The target is a cupin domain-containing protein from Lacrimispora sp.

Target sequence: MFNYNSASPSNLDNTCFRSQPLAPTDYGPNPFTIDISKAVINNNAFRTALWTGAHLQLTLMSIQVGDEIGLEMHPDDDQFLYIESGHGVVLMGTQEDYLYFQQPIFTNSAVFIPAGIWHNVINTGEIPLKLFSIYAPPHHPWGTIHQTKAVAEADANHY

Starting nanobody, numbered sequentially along the chain: QVQLQESGGGLVQAGGSLRLSCAASGRISSIFGMGWYRQAPGKERELVATIFLGRSTNYADSVRGRFTIARDNAKNTVYLQMNSLNPEDTAVYYCNAKRPDLDRPGVDEYWGQGTQVTVSS

Backbone model:
Amino acid sequence: MFNYNSASPSNLDNTCFRSQPLAPTDYGPNPFTIDISKAVINNNAFRTALWTGAHLQLTLMSIQVGDEIGLEMHPDDDQFLYIESGHGVVLMGTQEDYLYFQQPIFTNSAVFIPAGIWHNVINTGEIPLKLFSIYAPPHHPWGTIHQTKAVAEADANHY
Amino acid sequence: QVQLQESGGGLVQAGGSLRLSCAASGRISSIFGMGWYRQAPGKERELVATIFLGRSTNYADSVRGRFTIARDNAKNTVYLQMNSLNPEDTAVYYCNAKRPDLDRPGVDEYWGQGTQVTVSS
């Protein structure tokens, strides 16, 4: 299902640009294109799956000021992050209590997280940290939307 | 500028415990990590523990399981609980705070004046 922010011949409501998606939708695995910069900026959910295919998944993320993605490790996925807006720090390490890699991240930063590496991302700035993430292979169920970090943590208990 | 005030050092017998504290003041809004390093006479300064915003932590192998770091965000203060102390833990303990450099890649670090911990056999 396409996002109604794309060209539509329908009524005036379909021509209004909103600061949030009209409905959370995952457009995978169909062929799809989008202005990713606008999609990331307009996302206000903690996590929104935008496109889930057989071999990769793209999610949009928005991390509140003073908050974080959360410490985690994916044994079977590489993960890529691209920072569209905001300032933060990425932490990585071989053990959950030994995060030896510590680097500031900001607009246009790319982050490469190998499978098996403990990692976290912290918003150290004064505005929401907005980014997209690619998992290879896919990590979250098709169509996942976590409005808040708390929802994401609750959902993780069901995996 | 960031100012760091340590307290809680002193003399303790082997097997004992101490709790260090470090309060941060000044330009603290973007500090993402706080903790302790230590330096024994004739040795290089080494990591003891760091706690990051969001509760992620680093520990040196030599203190893992014996020391615990915690943060009180309301007071901008971090605590190091040091249990099962031995004479090898004798050192000056320095508070450390980490801030991202906003103008270039890198991390700015700030240091306290240090507090002596002495563990007698």
């Amino acid at each position: 299902m396409f996002n109604y922010n794309s060209a539509s011949p329908s009524n005036l409501d379909n021509t209004c640009f909103r600061s949030q998606p009209l409905a959370p939708t995952d457009y995978g695995p169909n062929p799809f294109t989008i202005d990713i910069s606008k999609a990331v900026i307009n996302n206000n959910a903690f996590r929104t799956a935008l496109w889930t295919g057989a071999h990769l998944q793209l999610t949009l993320m928005s991390i509140q000021v003073g908050d974080e993605i959360g410490l985690e490790m994916h044994p079977d996925d590489d993960q890529f992050l691209y920072i569209e807006s905001g300032h933060g720090v990425v932490l990585m390490g071989t053990q959950e209590d030994y995060l030896y890699f510590q680097q500031p991240i900001f607009t246009n930063s790319a982050v490469f997280i190998p499978a098996g590496i403990w990692h976290n991302v912290i918003n150290t700035g004064e505005i929401p940290l907005k980014l997209f993430s690619i998992y290879a292979p896919p990590h979250h169920p098709w169509g996942t939307i976590h409005q808040t970090k708390a929802v994401a943590e609750a959902d993780a208990n069901h995996y | 500028q960031v100012q760091l005030q340590e307290s809680g050092g002193g003399l303790v017998q082997a097997g004992g415990s101490l709790r260090l504290s470090c309060a941060a003041s000044g330009r603290i809004s973007s500090i993402f990590g706080m903790g302790w390093y230590r330096q024994a006479p004739g040795k290089e300064r080494e990591l003891v523990a760091t706690i990051f915003l969001g509760r992620s932590t680093n520990y040196a192998d030599s203190v893992r399981g014996r020391f615990t770091i915690a943060r009180d965000n309301a007071k901008n203060t971090v605590y190091l609980q040091m249990n099962s102390l031995n004479p090898e833990d004798t050192a000056v303990y320095y508070c450390n705070a980490k801030r991202p450099d906003l103008d270039r890649p890198g991390v700015d670090e700030y240091w306290g004046q240090g507090t002596q911990v002495t563990v007698s056999s």

All structures and binding effects described here are computed predictions rather than laboratory measurements.

## Variant 1: N58R+P100Y

Binder Asn58, in CDR2, rests against target Tyr98 and Leu99 and hydrogen-bonds to the latter's backbone; Pro100, in CDR3, contacts target Val89. The modelled interface deteriorates. No reliable pose emerges, and either larger side chain could be responsible.

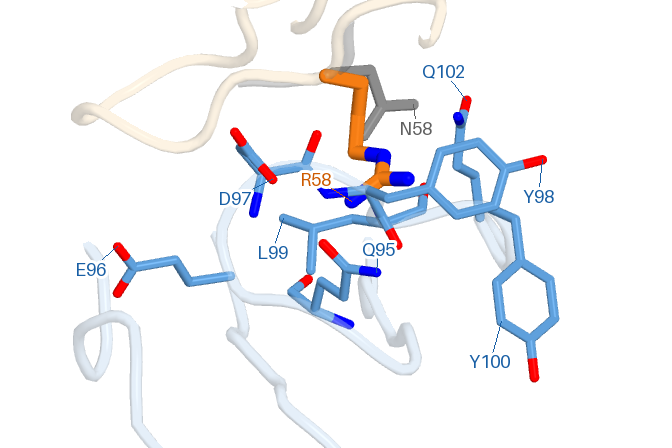
N58R on the earlier pose near target Asp97, Tyr98 and Leu99, with the old side chain gray, the new one orange and target residues blue. Throughout, dashed lines are the polar contacts of just the one model drawn; the text goes by what most predictions agree on, which may be fewer bonds.

## Variant 2: L102N

Leu102, in the binder's CDR3, only grazes target His87. The variant comes out ahead in the prediction and becomes the incumbent. Asn102 packs against His87, perhaps because an amide is a better neighbor for this polar ring.

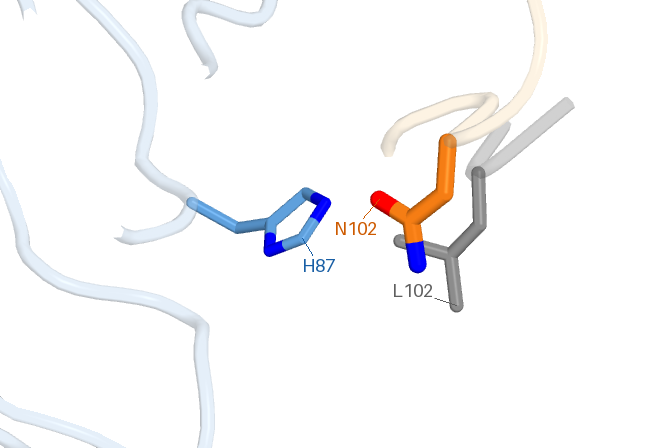
L102N beside target His87.

## Variant 3: F32Y+K98V

Binder Phe32, in CDR1, lies against target Val89, while Lys98, in CDR3, brushes target Gln102. The modelled interface deteriorates sharply. With no dependable pose, the effects of the added hydroxyl and the removed charge cannot be separated.

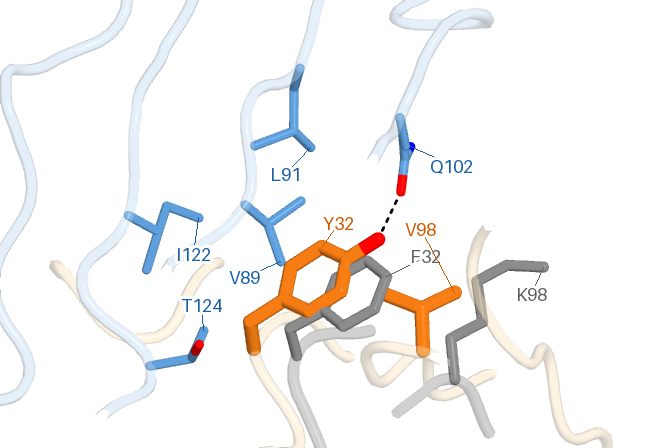
F32Y+K98V near target Val89, Leu91 and Gln102.

## Variant 4: N58Q

This mutation lengthens binder Asn58, which contacts target Tyr98 and Leu99. The prediction is about level, so the incumbent stays. Gln58 still touches Leu99 but hydrogen-bonds to the backbone of target Glu96. The pose shifts: CDR2 gains contacts with target Gly66, Glu68 and Ile122 and loses others with Asp97 and Gln102, apparently an even trade.

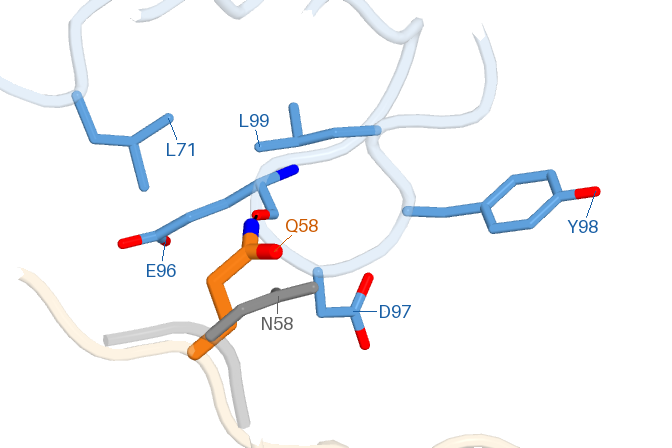
N58Q near target Glu96 and Leu99, with the old binder laid onto the new pose.

## Variant 5: N58Y

An aromatic ring replaces binder Asn58, the partner of the target's Leu99 backbone. This variant falls far behind in the prediction and has no reliable pose. Since glutamine is tolerated, the ring is probably too bulky or unable to reproduce the amide's hydrogen bond.

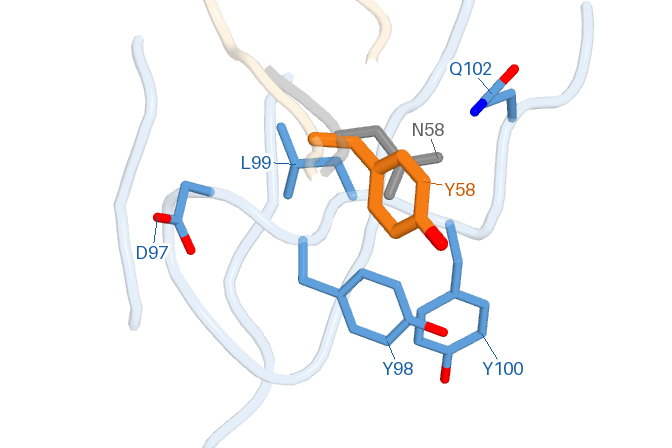
N58Y on the earlier pose, near target Tyr98 and Leu99.

## Variant 6: S56I

Ser56, in the binder's CDR2, hydrogen-bonds to target Asn120. With isoleucine there, the modelled interface deteriorates badly. No convincing pose remains, likely because a branched hydrocarbon takes more room and cannot satisfy a polar partner.

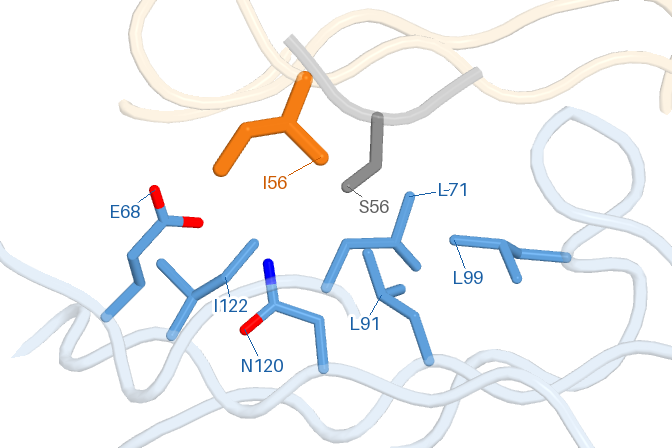
S56I near target Glu68, Asn120 and Ile122.

## Variant 7: F52D

Binder Phe52, in CDR2, packs against target Leu91 and Gln102. The variant comes out well behind in the prediction. Its placement is uncertain, but aspartate presumably gives up the ring's packing while putting a charge against a hydrophobic surface.

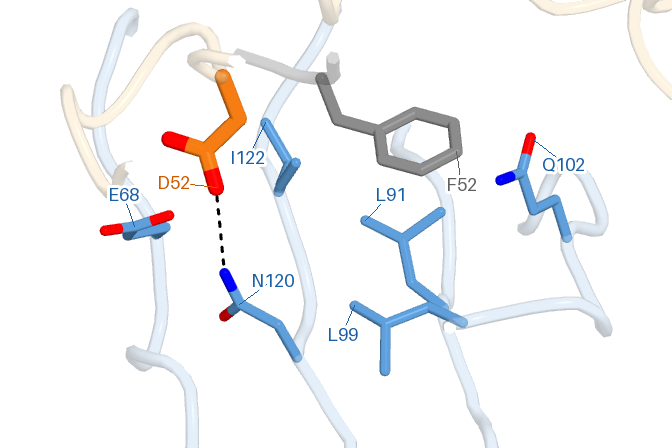
F52D near target Leu91, Leu99 and Gln102.

## Variant 8: F52W+P100V

Binder Phe52 contacts target Leu91 and Gln102, and Pro100 contacts target Val89. The modelled interface improves, and both mutations are carried forward. Trp52 spans target Leu91, Leu99 and Ile122, while Val100 meets target Pro104 and Thr124. Broader hydrophobic packing is a plausible cause, though neither mutation can be credited alone.

The pose also shifts. Binder Leu47 reaches target Asp97, Leu53 reaches Gly66, and the Ser56 backbone bonds to Glu68. Binder Ser56 loses its bond to Asn120, and Asn58 its Tyr98 contact and Leu99 bond.

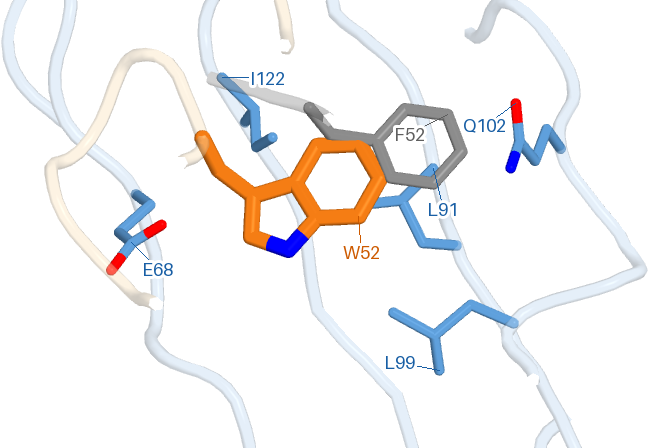
F52W beside target Leu91, Leu99 and Ile122.

## Variant 9: F32Y

Binder Phe32 now sits against target Val89 and Thr124. Tyrosine comes out ahead in the prediction and joins the incumbent. Its ring packs against Val89 and Leu91, and a new hydrogen bond to target Gln102 likely explains the gain. This casts suspicion on K98V in variant 3, although the surrounding design and pose have since changed.

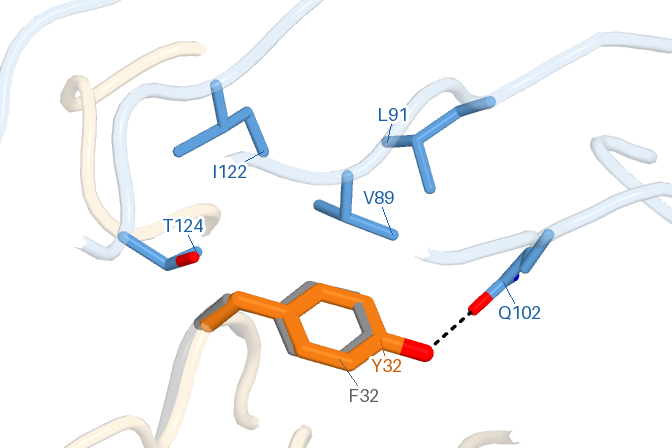
F32Y with target Val89, Leu91 and Gln102.

## Variant 10: Y59S

Tyr59, in the binder's CDR2, has only a glancing contact with target Asp97. The modelled interface is essentially unchanged, and the mutation is not kept. Serine is just as peripheral, suggesting that the ring contributes little here.

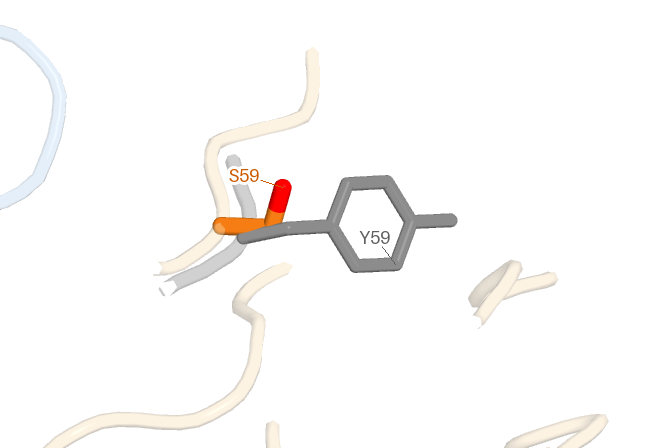
Y59S, with no target residue close enough to be drawn.

## Variant 11: K98S

Binder Lys98 packs against target Gln102. The variant roughly ties in the prediction, so lysine stays. Ser98 hardly reaches Gln102, but binder Val107 moves into contact with it and may compensate. The positive charge appears dispensable.

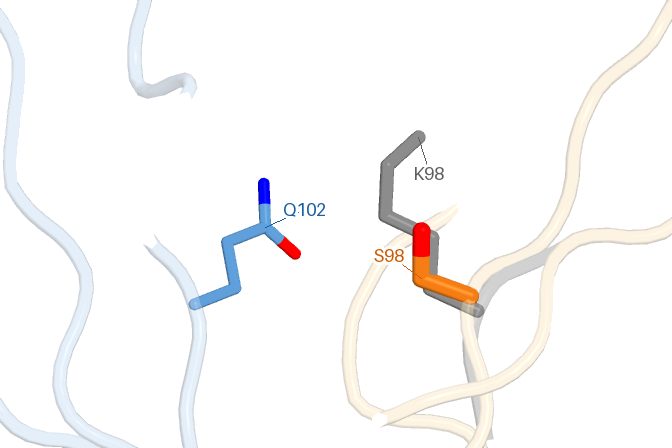
K98S beside target Gln102.

## Variant 12: L53D+G54I

In CDR2, binder Leu53 contacts target Gly66, Ile122 and Thr124, while Gly54 skims Gly66, Asp67, Glu68, Ile122 and Lys149. The modelled interface deteriorates severely. No pose is trustworthy; either a new carboxylate near the target's acids or bulk in place of glycine could account for this.

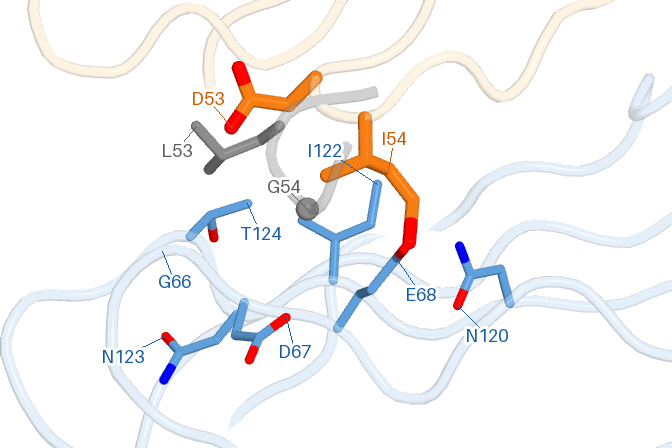
L53D+G54I near target Gly66, Asp67, Glu68 and Ile122.

## Variant 13: P105R+G106I

Pro105 and Gly106, in the binder's CDR3, each make only faint contact with target Pro104. The pair comes out ahead in the prediction and enters the incumbent. Arg105 lies against target Phe106, while Ile106 still only brushes Pro104. Arginine pairs well with aromatic rings, but an altered loop shape could also contribute, so the credit remains joint.

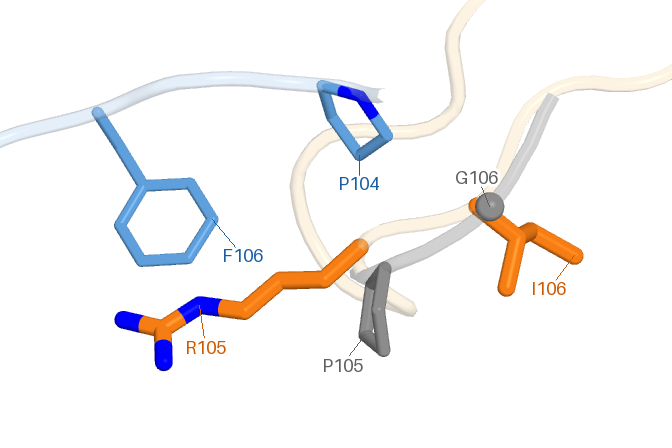
P105R+G106I beside target Pro104 and Phe106.

## Variant 14: G54L

Binder Gly54, close to target residues 66–68, Ile122 and Lys149, changes on its own. The variant lands far behind in the prediction, without a reliable pose. Glycine's light contacts may reflect a tight space with no room for leucine, or the loop may need its backbone freedom.

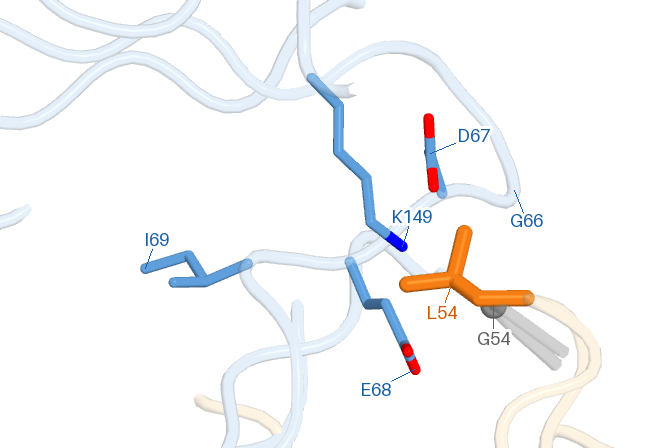
G54L on the earlier pose, near target Gly66, Asp67, Glu68 and Lys149.

## Variant 15: R55G+N58Q

Binder Arg55 grazes target Glu68, and Asn58 now hydrogen-bonds to the backbone of target Glu96. The modelled interface holds steady, and neither mutation is retained. Gly55 remains marginal, while Gln58 keeps the bond and adds contacts with target Leu71, Asp97 and Leu99. These bring no net benefit, unless losing the arginine masks one.

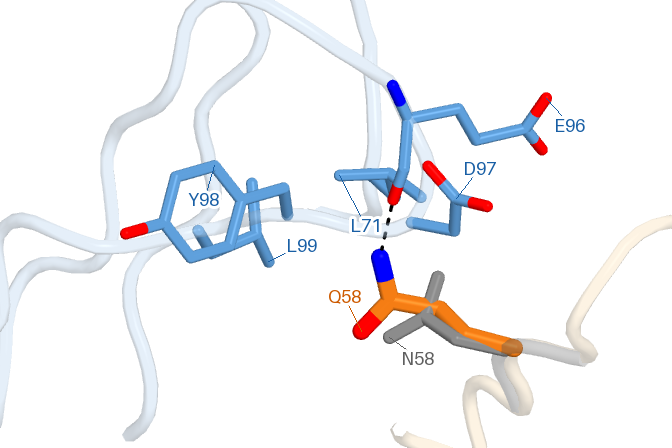
N58Q among target Leu71, Glu96, Asp97 and Leu99.

## Variant 16: L53I+N58L

Binder Leu53 packs against target Gly66, Ile122 and Thr124, and Asn58 bonds to the Glu96 backbone. The modelled interface deteriorates. Ile53 keeps the same partners, while Leu58 touches target Glu96 and Asp97 without the hydrogen bond. Binder Tyr32 also loses target Leu91, and Trp52 loses Leu99. The missing amide is a reasonable suspect, but isoleucine's different branching may matter too.

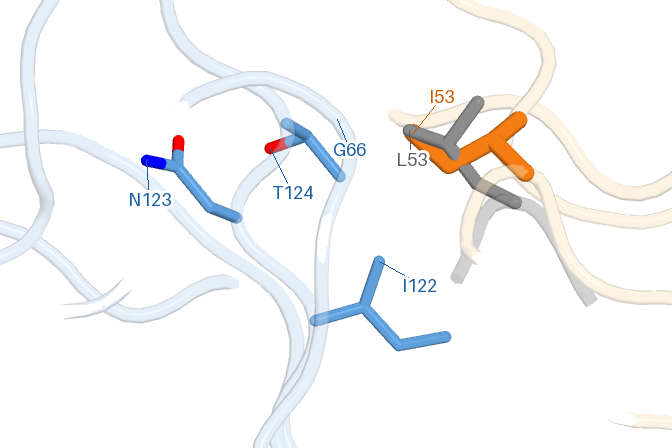
L53I against target Gly66, Ile122 and Thr124.

## Variant 17: G54L+V107L

Binder Gly54 skirts target residues 66–68, and Val107, in CDR3, lightly touches target Gln102, Gln103 and Pro104. The variant comes out far behind in the prediction, with no dependable pose. G54L alone does the same, so little can be learned about V107L.

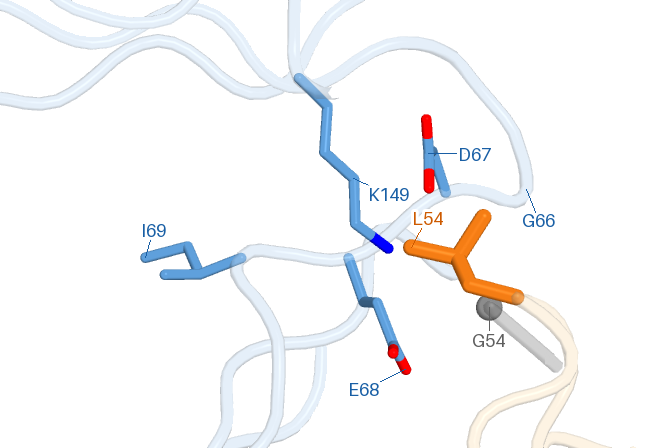
G54L on the earlier pose, beside target Gly66, Asp67 and Glu68.

## The final design

The best design is variant 13, carrying F32Y, F52W, P100V, L102N, P105R and G106I. It comes out far ahead of the start in the prediction, with a confidently modelled interface.

Final sequence: QVQLQESGGGLVQAGGSLRLSCAASGRISSIYGMGWYRQAPGKERELVATIWLGRSTNYADSVRGRFTIARDNAKNTVYLQMNSLNPEDTAVYYCNAKRVDNDRRIVDEYWGQGTQVTVSS

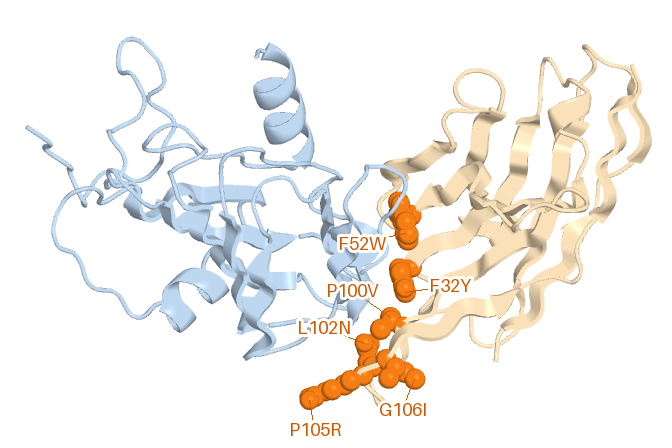
The final complex, with the target pale blue, the binder pale orange and side chains that differ from the start as orange spheres.

## What this target wants

The predictions favor hydrophobic coverage of the target's strands around Val89, Leu91, Ile122 and Thr124, and of nearby Leu99. The binder supplies this with a large aromatic at 52, leucine at 53, valine at 100 and tyrosine at 32, which also hydrogen-bonds to target Gln102.

Around that patch, they favor compact polar residues. Binder Ser56 bonds to target Glu68 and Asn120 in the final model, and an amide at 58 reaches the Glu96 backbone. In CDR3, Asn102 suits target His87, and Arg105, introduced alongside Ile106, meets target Phe106. Binder positions 55, 59 and 98 tolerate the glycine or serine tried there without predicted gain.

The predictions argue for keeping binder Gly54 and avoiding aspartate at 52, a branched hydrophobe at 56 and an aromatic ring at 58. Aspartate at 53 and arginine or leucine at 58 are also suspect, though they appear only in paired mutations.